# Substitutions in a minibinder against a phytase-like domain-containing protein

The target was a phytase-like domain-containing protein from candidate division TA06 bacterium B3_TA06.

Target sequence: MAMLLLAFLGVMDTLELPEPASAIFATTDGKLGYLSRTGEEILIKEEKGWKKFPLPERFLLVQRILVKGSLCYILAERTLRLFDLRTSRKAVIAEDVDDAAINRYGELWVLSAFNLRRLSPLGRELEIRKLKTLPASIS

Starting binder sequence: MKVYIAAAVVGNYLTLGFIPNDENLSEEELKEIAKKRFEEKFGEEPDVVNFLKQPPISIYLAERAIKKILKKN

Computed backbone of the complex, before any changes:
């Protein structure tokens, strides 16, 4: 099929990171970011280098990193945690989380078994949808 | 056609590419395909493979997103 040629990796480009990474993400406004190998720092690419943000704890098995503005959400061990990179504010947003996503307005979609929840940026519940089948992920 | 933007890391080098969406496969299955294709293309198994955008997007938007991520003109 002609479109299979478009699936080939390495067509785009390569970038050198300052250090090994354990997770890679893009912010909602399109900036590249990564979690350090030790899981203790978030680094976000700026025009002139990388801005480093220490985390209040170490994350080794991360499923999702979602970043909008200064709000950094990390899904690990089925718990979605917020770390505000500007103020160092932290919170547990939700527990028993199978997957999470963030929309352009900063609202979170959190999947917990058959429940798809929409949350405000600080975790206030806005909506619950009860699913008829168990999805593997939100995407 | 819609694609995921896949980011793969070997050592300190990050490479970006496209992986076509397949509605019959989970994200984890698509990531394993991406890892194998990266390894086939560059001869080395990546340490990390993640998708930078969800949900999958058109190739046109993916190219613009990659240029913005890499700060290219």

All structures and binding changes reported here were computed rather than measured.

## 1. Leu16Ile/Lys68Tyr/Ile69Leu

In the binder's second strand, Leu16 formed a backbone hydrogen bond with target Asp13. In its second helix, Lys68 bonded to the backbone of target Asp29, and Ile69 touched target Leu32. Under these substitutions, predicted affinity rose, and the candidate became the template for further changes. Ile16 kept its bond and reached target Leu32, Tyr68 met target Gly30, and Leu69 spanned target Gly30 to Leu32. Broader nonpolar packing may have helped.

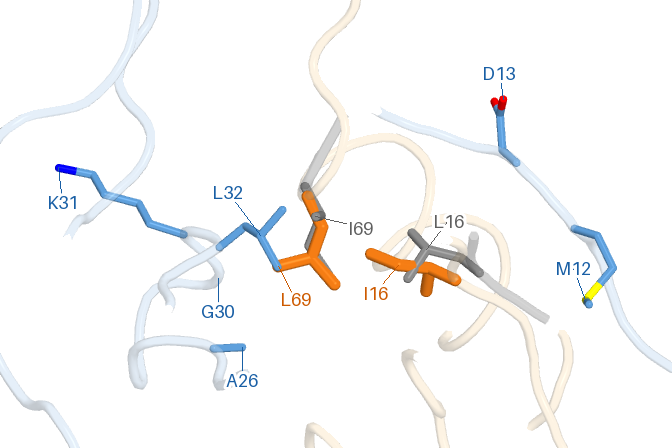
Ile69Leu and Leu16Ile near target Asp13, Gly30 and Leu32, with old side chains gray, new ones orange and target residues blue. In every panel, a dashed line is a polar contact in that particular model; the discussion ignores those that don't recur across predictions.

## 2. Ala62Pro

Ala62, in the second helix, had no stable target contact. Introducing proline sharply lowered predicted binding, and the template was kept. Pro62 also made no contact, but the pose shifted and binder Arg37 lost target Ala7. Proline lacks a backbone amide hydrogen and probably distorted the helix.

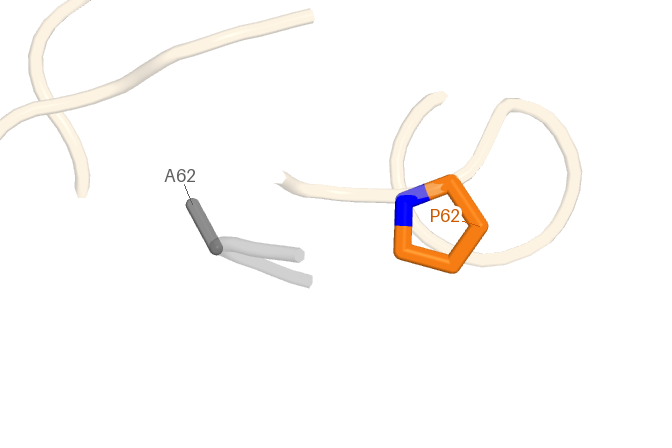
Ala62Pro, with the old binder overlaid on the new pose and no target residue nearby.

## 3. Tyr4Phe/Leu52Trp/Ile66Val

Binder Tyr4 and Ile66 grazed target Ser139 and Val11, respectively, while loop residue Leu52 rested on target Ile24 and Phe25. The computed consequence was a loss of binding, so the candidate was dropped. The pose shifted, Phe4 and Val66 made no lasting contact, and Trp52 exchanged target Ile24 for Ala26. The indole may have been too bulky for the leucine's site.

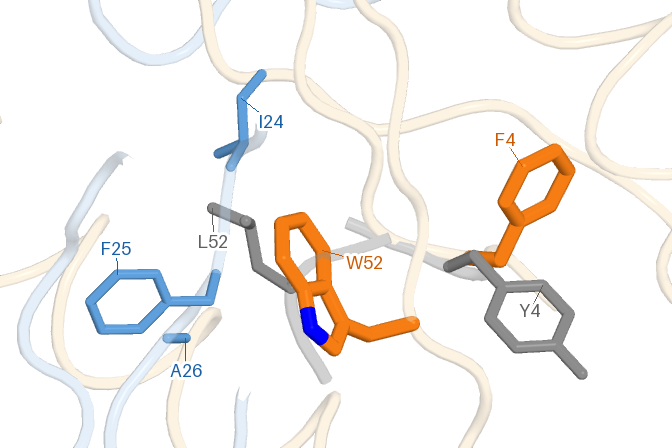
Leu52Trp and Tyr4Phe with target Ile24, Phe25 and Ala26, the old binder overlaid on the new pose.

## 4. Val9Ser/Asn12Ala/Leu70Trp

Binder Val9 touched target Ile24, Asn12 bonded to the backbone of target Leu17 and touched Glu19, and Leu70 lay against target Asp13 and Leu15. Per the model, the substitutions probably lowered affinity, and they were discarded. Ala12 kept the backbone bond, but Ser9 only brushed target Ile24. Trp70 reached target Leu32, which binder Leu14 lost. Poorer hydrophobic cover or crowding could have been responsible.

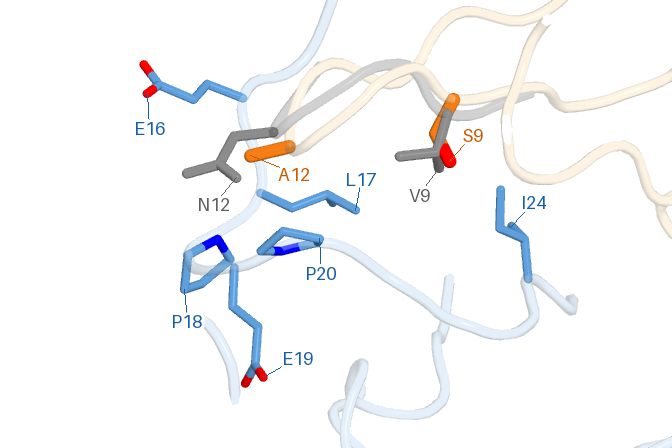
Asn12Ala and Val9Ser near target Leu17, Glu19 and Ile24.

## 5. Lys41Glu/Phe42Leu/Ser58Glu

Lys41, in the first helix, touched target Met12, whereas neighboring Phe42 and loop residue Ser58 had no regular target partner. Carrying these substitutions, the binder was predicted to attach more firmly and became the template. None of the new residues held a steady contact, and binder Leu69 lost target Lys31 and Leu32. The contacts did not explain the gain.

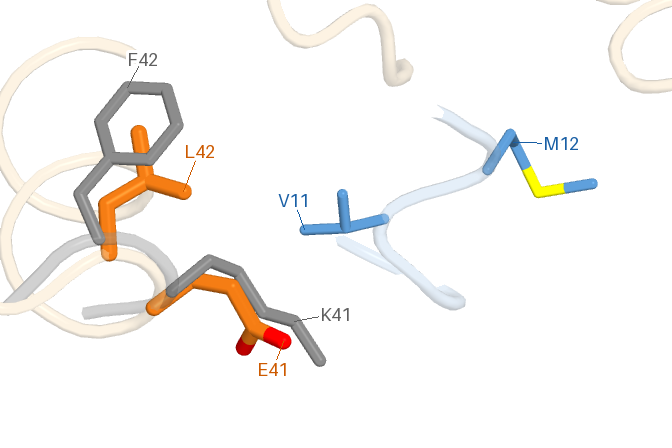
Lys41Glu and Phe42Leu near target Val11 and Met12.

## 6. Leu70Ile

Leu70, at the end of the second helix, packed against target Asp13 and Leu15. Under Leu70Ile, modelled affinity hardly moved, and the template stood. Ile70 retained target Asp13 but lost Leu15, suggesting that a similarly sized aliphatic residue sufficed.

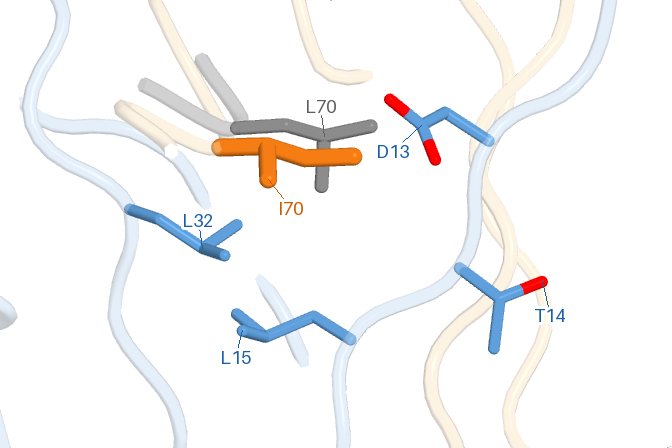
Leu70Ile near target Asp13, Leu15 and Leu32.

## 7. Lys53Asn

Binder loop residue Lys53 made no persistent target contact. Introducing asparagine raised predicted binding, and the substitution entered the template. Asn53 also stayed clear of the target, but adjacent Gln54 gained hydrogen bonds to the backbones of target Ala100 and Ile138 and packed against Ala101. The benefit was probably indirect, through a repositioned loop.

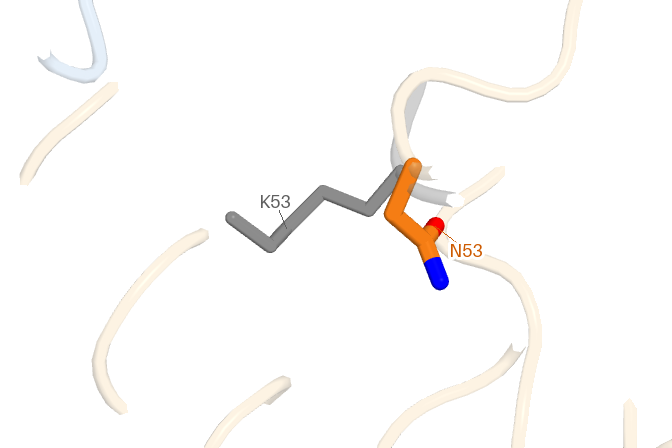
Lys53Asn, with no target residue close enough to draw.

## 8. Leu69Pro

Binder Leu69 lay across target Gly30, Lys31 and Leu32. The result was a large predicted loss in complex formation, and proline was rejected. Pro69 had no stable contact, and binder Tyr68 lost target Gly30. The substitution likely both removed a hydrophobic anchor and disturbed the helix end.

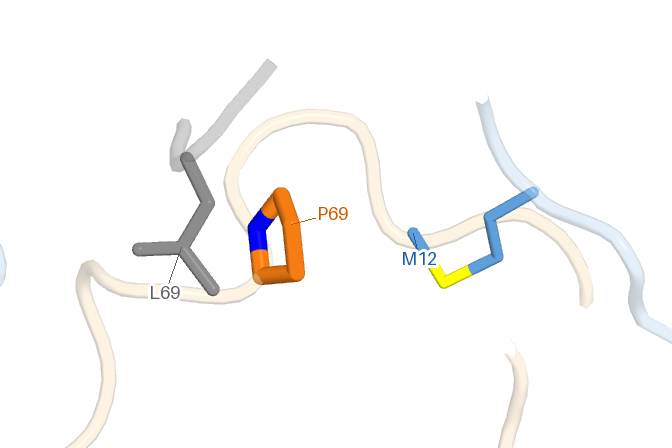
Leu69Pro with target Met12, the old binder overlaid on the new pose.

## 9. Leu14Met/Glu27Arg/Phe38Val

Binder Leu14 paired with the backbone of target Leu15 and nestled against Leu17, Ile24 and Leu32. In the first helix, Glu27 formed a salt bridge with target Arg64 near Asp99, and Phe38 touched target Leu9. Per the model, affinity probably fell steeply, and the template was unchanged. Met14 preserved the leucine's contacts. Arg27 bridged to target Asp99 but faced the like charge of Arg64, Val38 lost target Leu9, and binder Gln54 lost target Ala100 and Ala101. Repulsion and lost packing were both plausible causes.

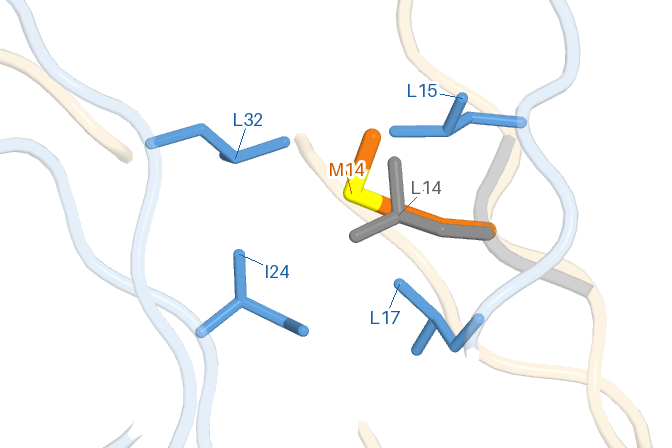
Leu14Met among target Leu15, Leu17, Ile24 and Leu32.

## 10. Glu27His/Leu52Ile/Lys71Pro

Binder Glu27 paired with target Arg64, Leu52 touched target Ile24 and Phe25, and Lys71 made a backbone hydrogen bond to target Lys45. With these substitutions, the binder was expected to attach far less firmly and was set aside. His27 touched target Ser137 without a salt bridge, Ile52 only skimmed target Ala26, and Pro71 lost the bond. Any of these losses could have contributed.

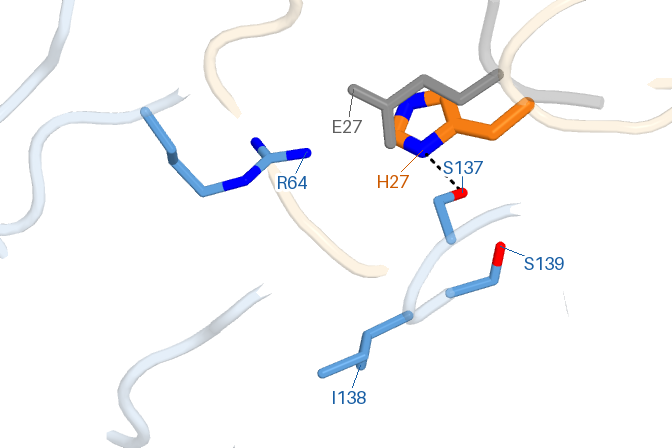
Glu27His near target Arg64, Ser137 and Ile138.

## 11. Leu14Gly/Glu27Thr/Val48Arg

Binder Leu14 sat against target Leu17, Ile24 and Leu32, Glu27 paired with target Arg64, and third-strand Val48 touched target Ser22. Under these substitutions, computed affinity dropped sharply, so none was kept. The binder adopted a different pose, with Gly14 and Thr27 disengaged and Arg48 just reaching target Ile138 and Ser139. Removing a hydrophobic anchor and a salt bridge together probably undermined the original arrangement.

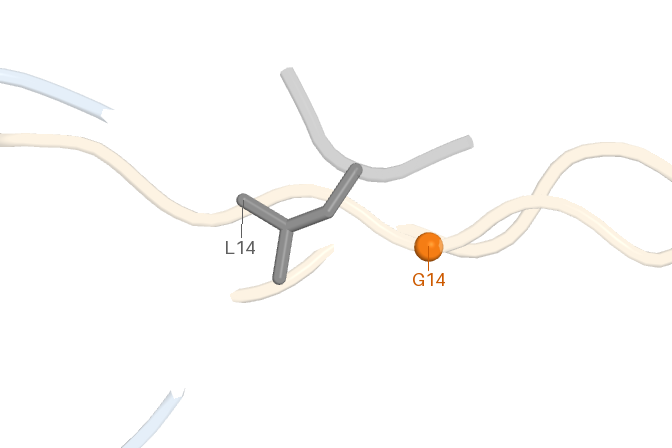
Leu14Gly, with the old binder overlaid on the new pose and no target residue nearby.

## 12. Ile16Gly/Asn50Asp/Asn73Gln

Binder Ile16 bonded to the backbone of target Asp13, Asn50 both touched target Ile24 and bonded to its backbone, and terminal Asn73 brushed target Glu46 to Lys48. Introducing the substitutions left predicted binding essentially intact, and the template remained. Gly16 kept its bond, which needs no side chain. Asp50 kept the packing without the hydrogen bond, and Gln73 stayed peripheral. Binder Val9 exchanged target Ile24 for Leu17, so rearranged contacts may have offset the losses.

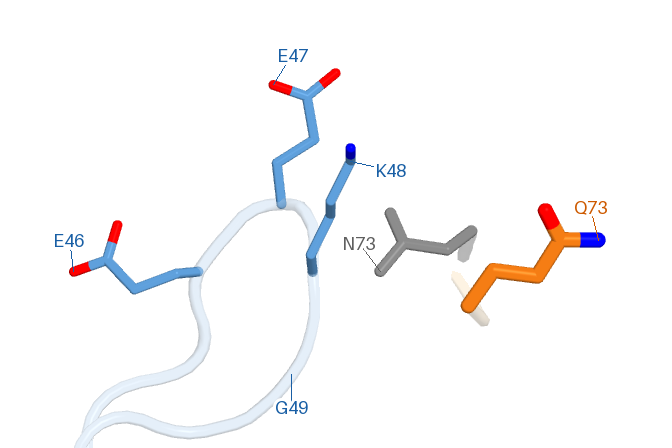
Asn73Gln beside target Glu46, Glu47, Lys48 and Gly49.

## 13. Val9Ile/Gln54Arg/Lys71Arg

Binder Val9 touched target Ile24, and Lys71 bonded to target Lys45. Binder Gln54 lay against target Arg64 and Ala101 and bonded to the backbones of Ala100 and Ile138. The modelled effect on complex formation was negligible, and the candidate was not adopted. Ile9 added target Ala21, and the hydrogen bonds at binder positions 54 and 71 persisted. Arg54 gained a salt bridge with target Asp99, perhaps cancelled by repulsion from Arg64.

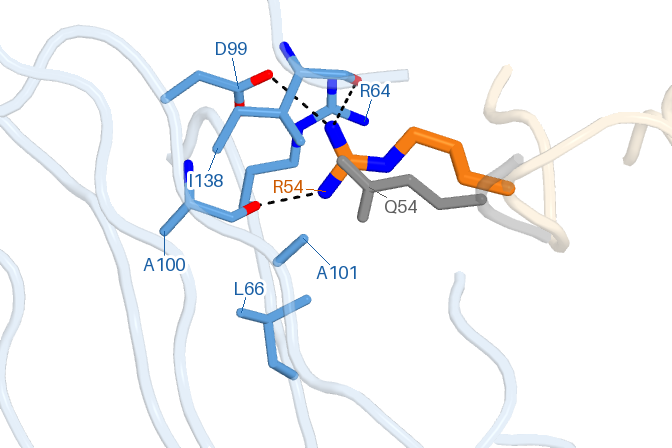
Gln54Arg near target Arg64, Asp99, Ala100 and Ile138.

## 14. Gly17Asn

Gly17, in the second strand, made only glancing contact with target Gly10, Val11 and Met12. Per the model, asparagine probably lowered affinity greatly, so glycine was retained. Asn17 grazed only target Met12, binder Phe18 lost its backbone bond to target Gly10, and binder Arg37 and Phe38 lost target Leu9. Close strand pairing apparently required glycine's small size or backbone freedom.

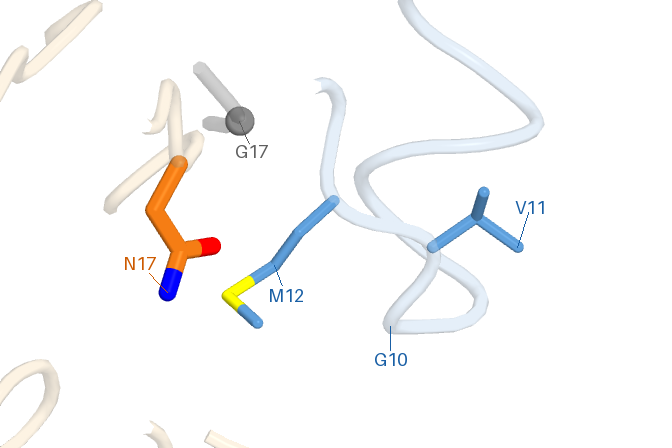
Gly17Asn beside target Gly10, Val11 and Met12.

## 15. Tyr68Lys

Binder Tyr68 rested on target Gly30. Carrying the original lysine, the binder was predicted to attach about as firmly, and the template kept tyrosine. Lys68 touched target Gly30 and restored the bond to the Asp29 backbone. The aromatic ring therefore seemed dispensable and was unlikely to explain the gain in candidate 1.

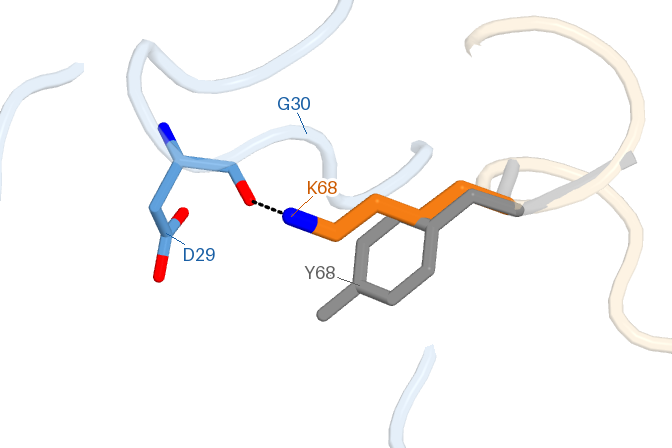
Tyr68Lys near target Asp29 and Gly30.

## 16. Phe18Leu/Asn50Phe/Leu52Tyr

Binder Phe18 touched target Phe8 and paired with the Gly10 backbone. Binder Asn50 and Leu52 both contacted target Ile24, with Leu52 also reaching Phe25. Under these substitutions, predicted affinity fell drastically, and they were abandoned. The model could not place the binder reliably, so no new contacts could be assigned. Crowding by the added rings near target Ile24 was one possible cause.

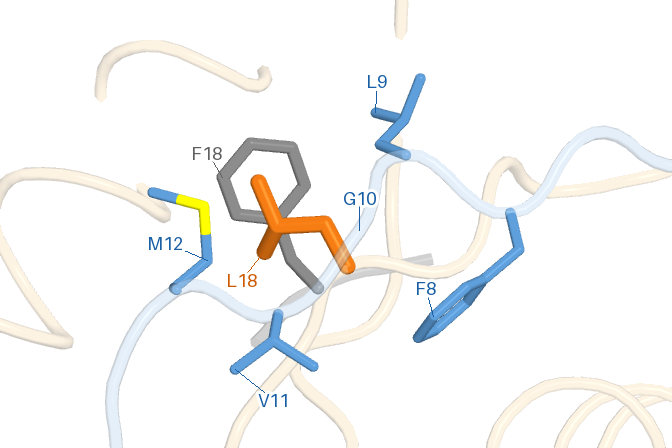
Phe18Leu with target Phe8, Leu9 and Gly10.

## 17. Ala7Leu/Arg37Met/Phe38Trp

First-strand Ala7 touched target Ile24, while first-helix Arg37 and Phe38 packed against target Leu9. Introducing the substitutions greatly lowered computed binding, and the template was retained. Leu7 added target Leu32, but Met37 and Trp38 disengaged, the pose shifted, and binder Phe18 lost its bond to target Gly10. Extra bulk may have disrupted the fit.

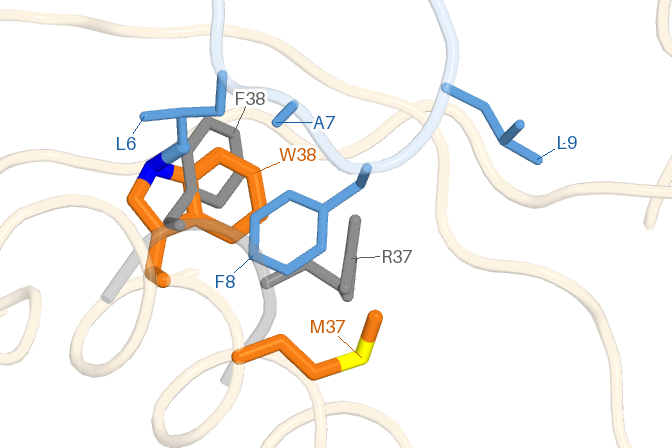
Arg37Met and Phe38Trp with target Leu6, Ala7, Phe8 and Leu9.

## 18. Ile19Thr/Asp22Glu/Asn50Tyr

Binder Ile19 lightly touched target Phe8 and Leu9, Asp22 brushed target Leu5, and Asn50 bonded to the backbone of target Ile24. The outcome was a predicted loss of binding, and the candidate was declined. Thr19 packed against target Phe8, Glu22 remained marginal, and Tyr50 lay on target Ala23 and Ile24 while bonding to the Ser22 backbone. Binder Ala7 and Val48 lost target Ile24 and Ser22, respectively, suggesting that the ring displaced its neighbors.

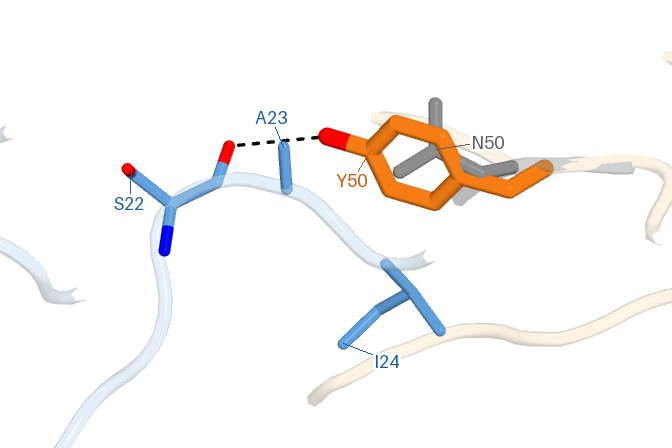
Asn50Tyr beside target Ser22, Ala23 and Ile24.

## Final design and target preferences

Candidate 7, carrying Leu16Ile/Lys41Glu/Phe42Leu/Lys53Asn/Ser58Glu/Lys68Tyr/Ile69Leu, was the best design. It was predicted to bind far better than the starting binder, with a confidently modelled interface.

Final binder sequence: MKVYIAAAVVGNYLTIGFIPNDENLSEEELKEIAKKRFEEELGEEPDVVNFLNQPPIEIYLAERAIKYLLKKN

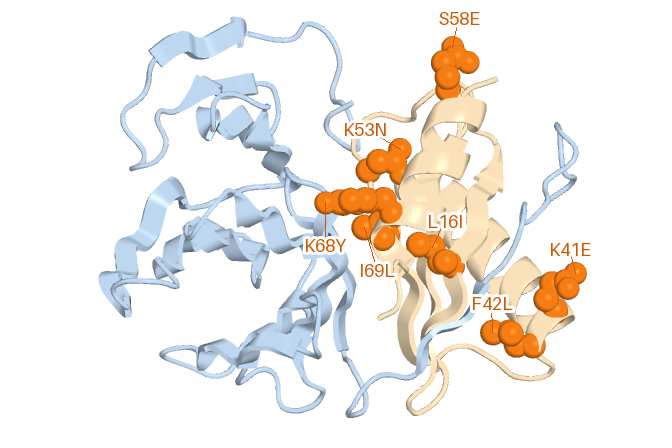
The final complex, with the target pale blue, the binder pale orange and substituted side chains as orange spheres.

The predictions favored a binder whose residues 12 to 18 paired backbone to backbone with target Gly10 to Leu17, with glycine at binder position 17. Binder Ala7, Val9, Leu14, Leu52 and Leu69 supplied small or medium aliphatic side chains to the hydrophobic surface around target Ile24 and Leu32. Binder Phe18 and Phe38 gave aromatic cover to target Phe8 and Leu9. On the polar side, the predictions favored binder Glu27 opposite target Arg64, and Asn53 beside a residue 54 able to bond to the backbones of target Ala100 and Ile138. Binder position 68 accepted tyrosine or lysine, and position 70 leucine or isoleucine.

The predictions argued against proline in the second helix and asparagine at position 17. Less certainly, because these changes came only in combinations, they disfavored aromatic residues at binder positions 50 and 52 and replacement of Leu14, Glu27 or Phe38.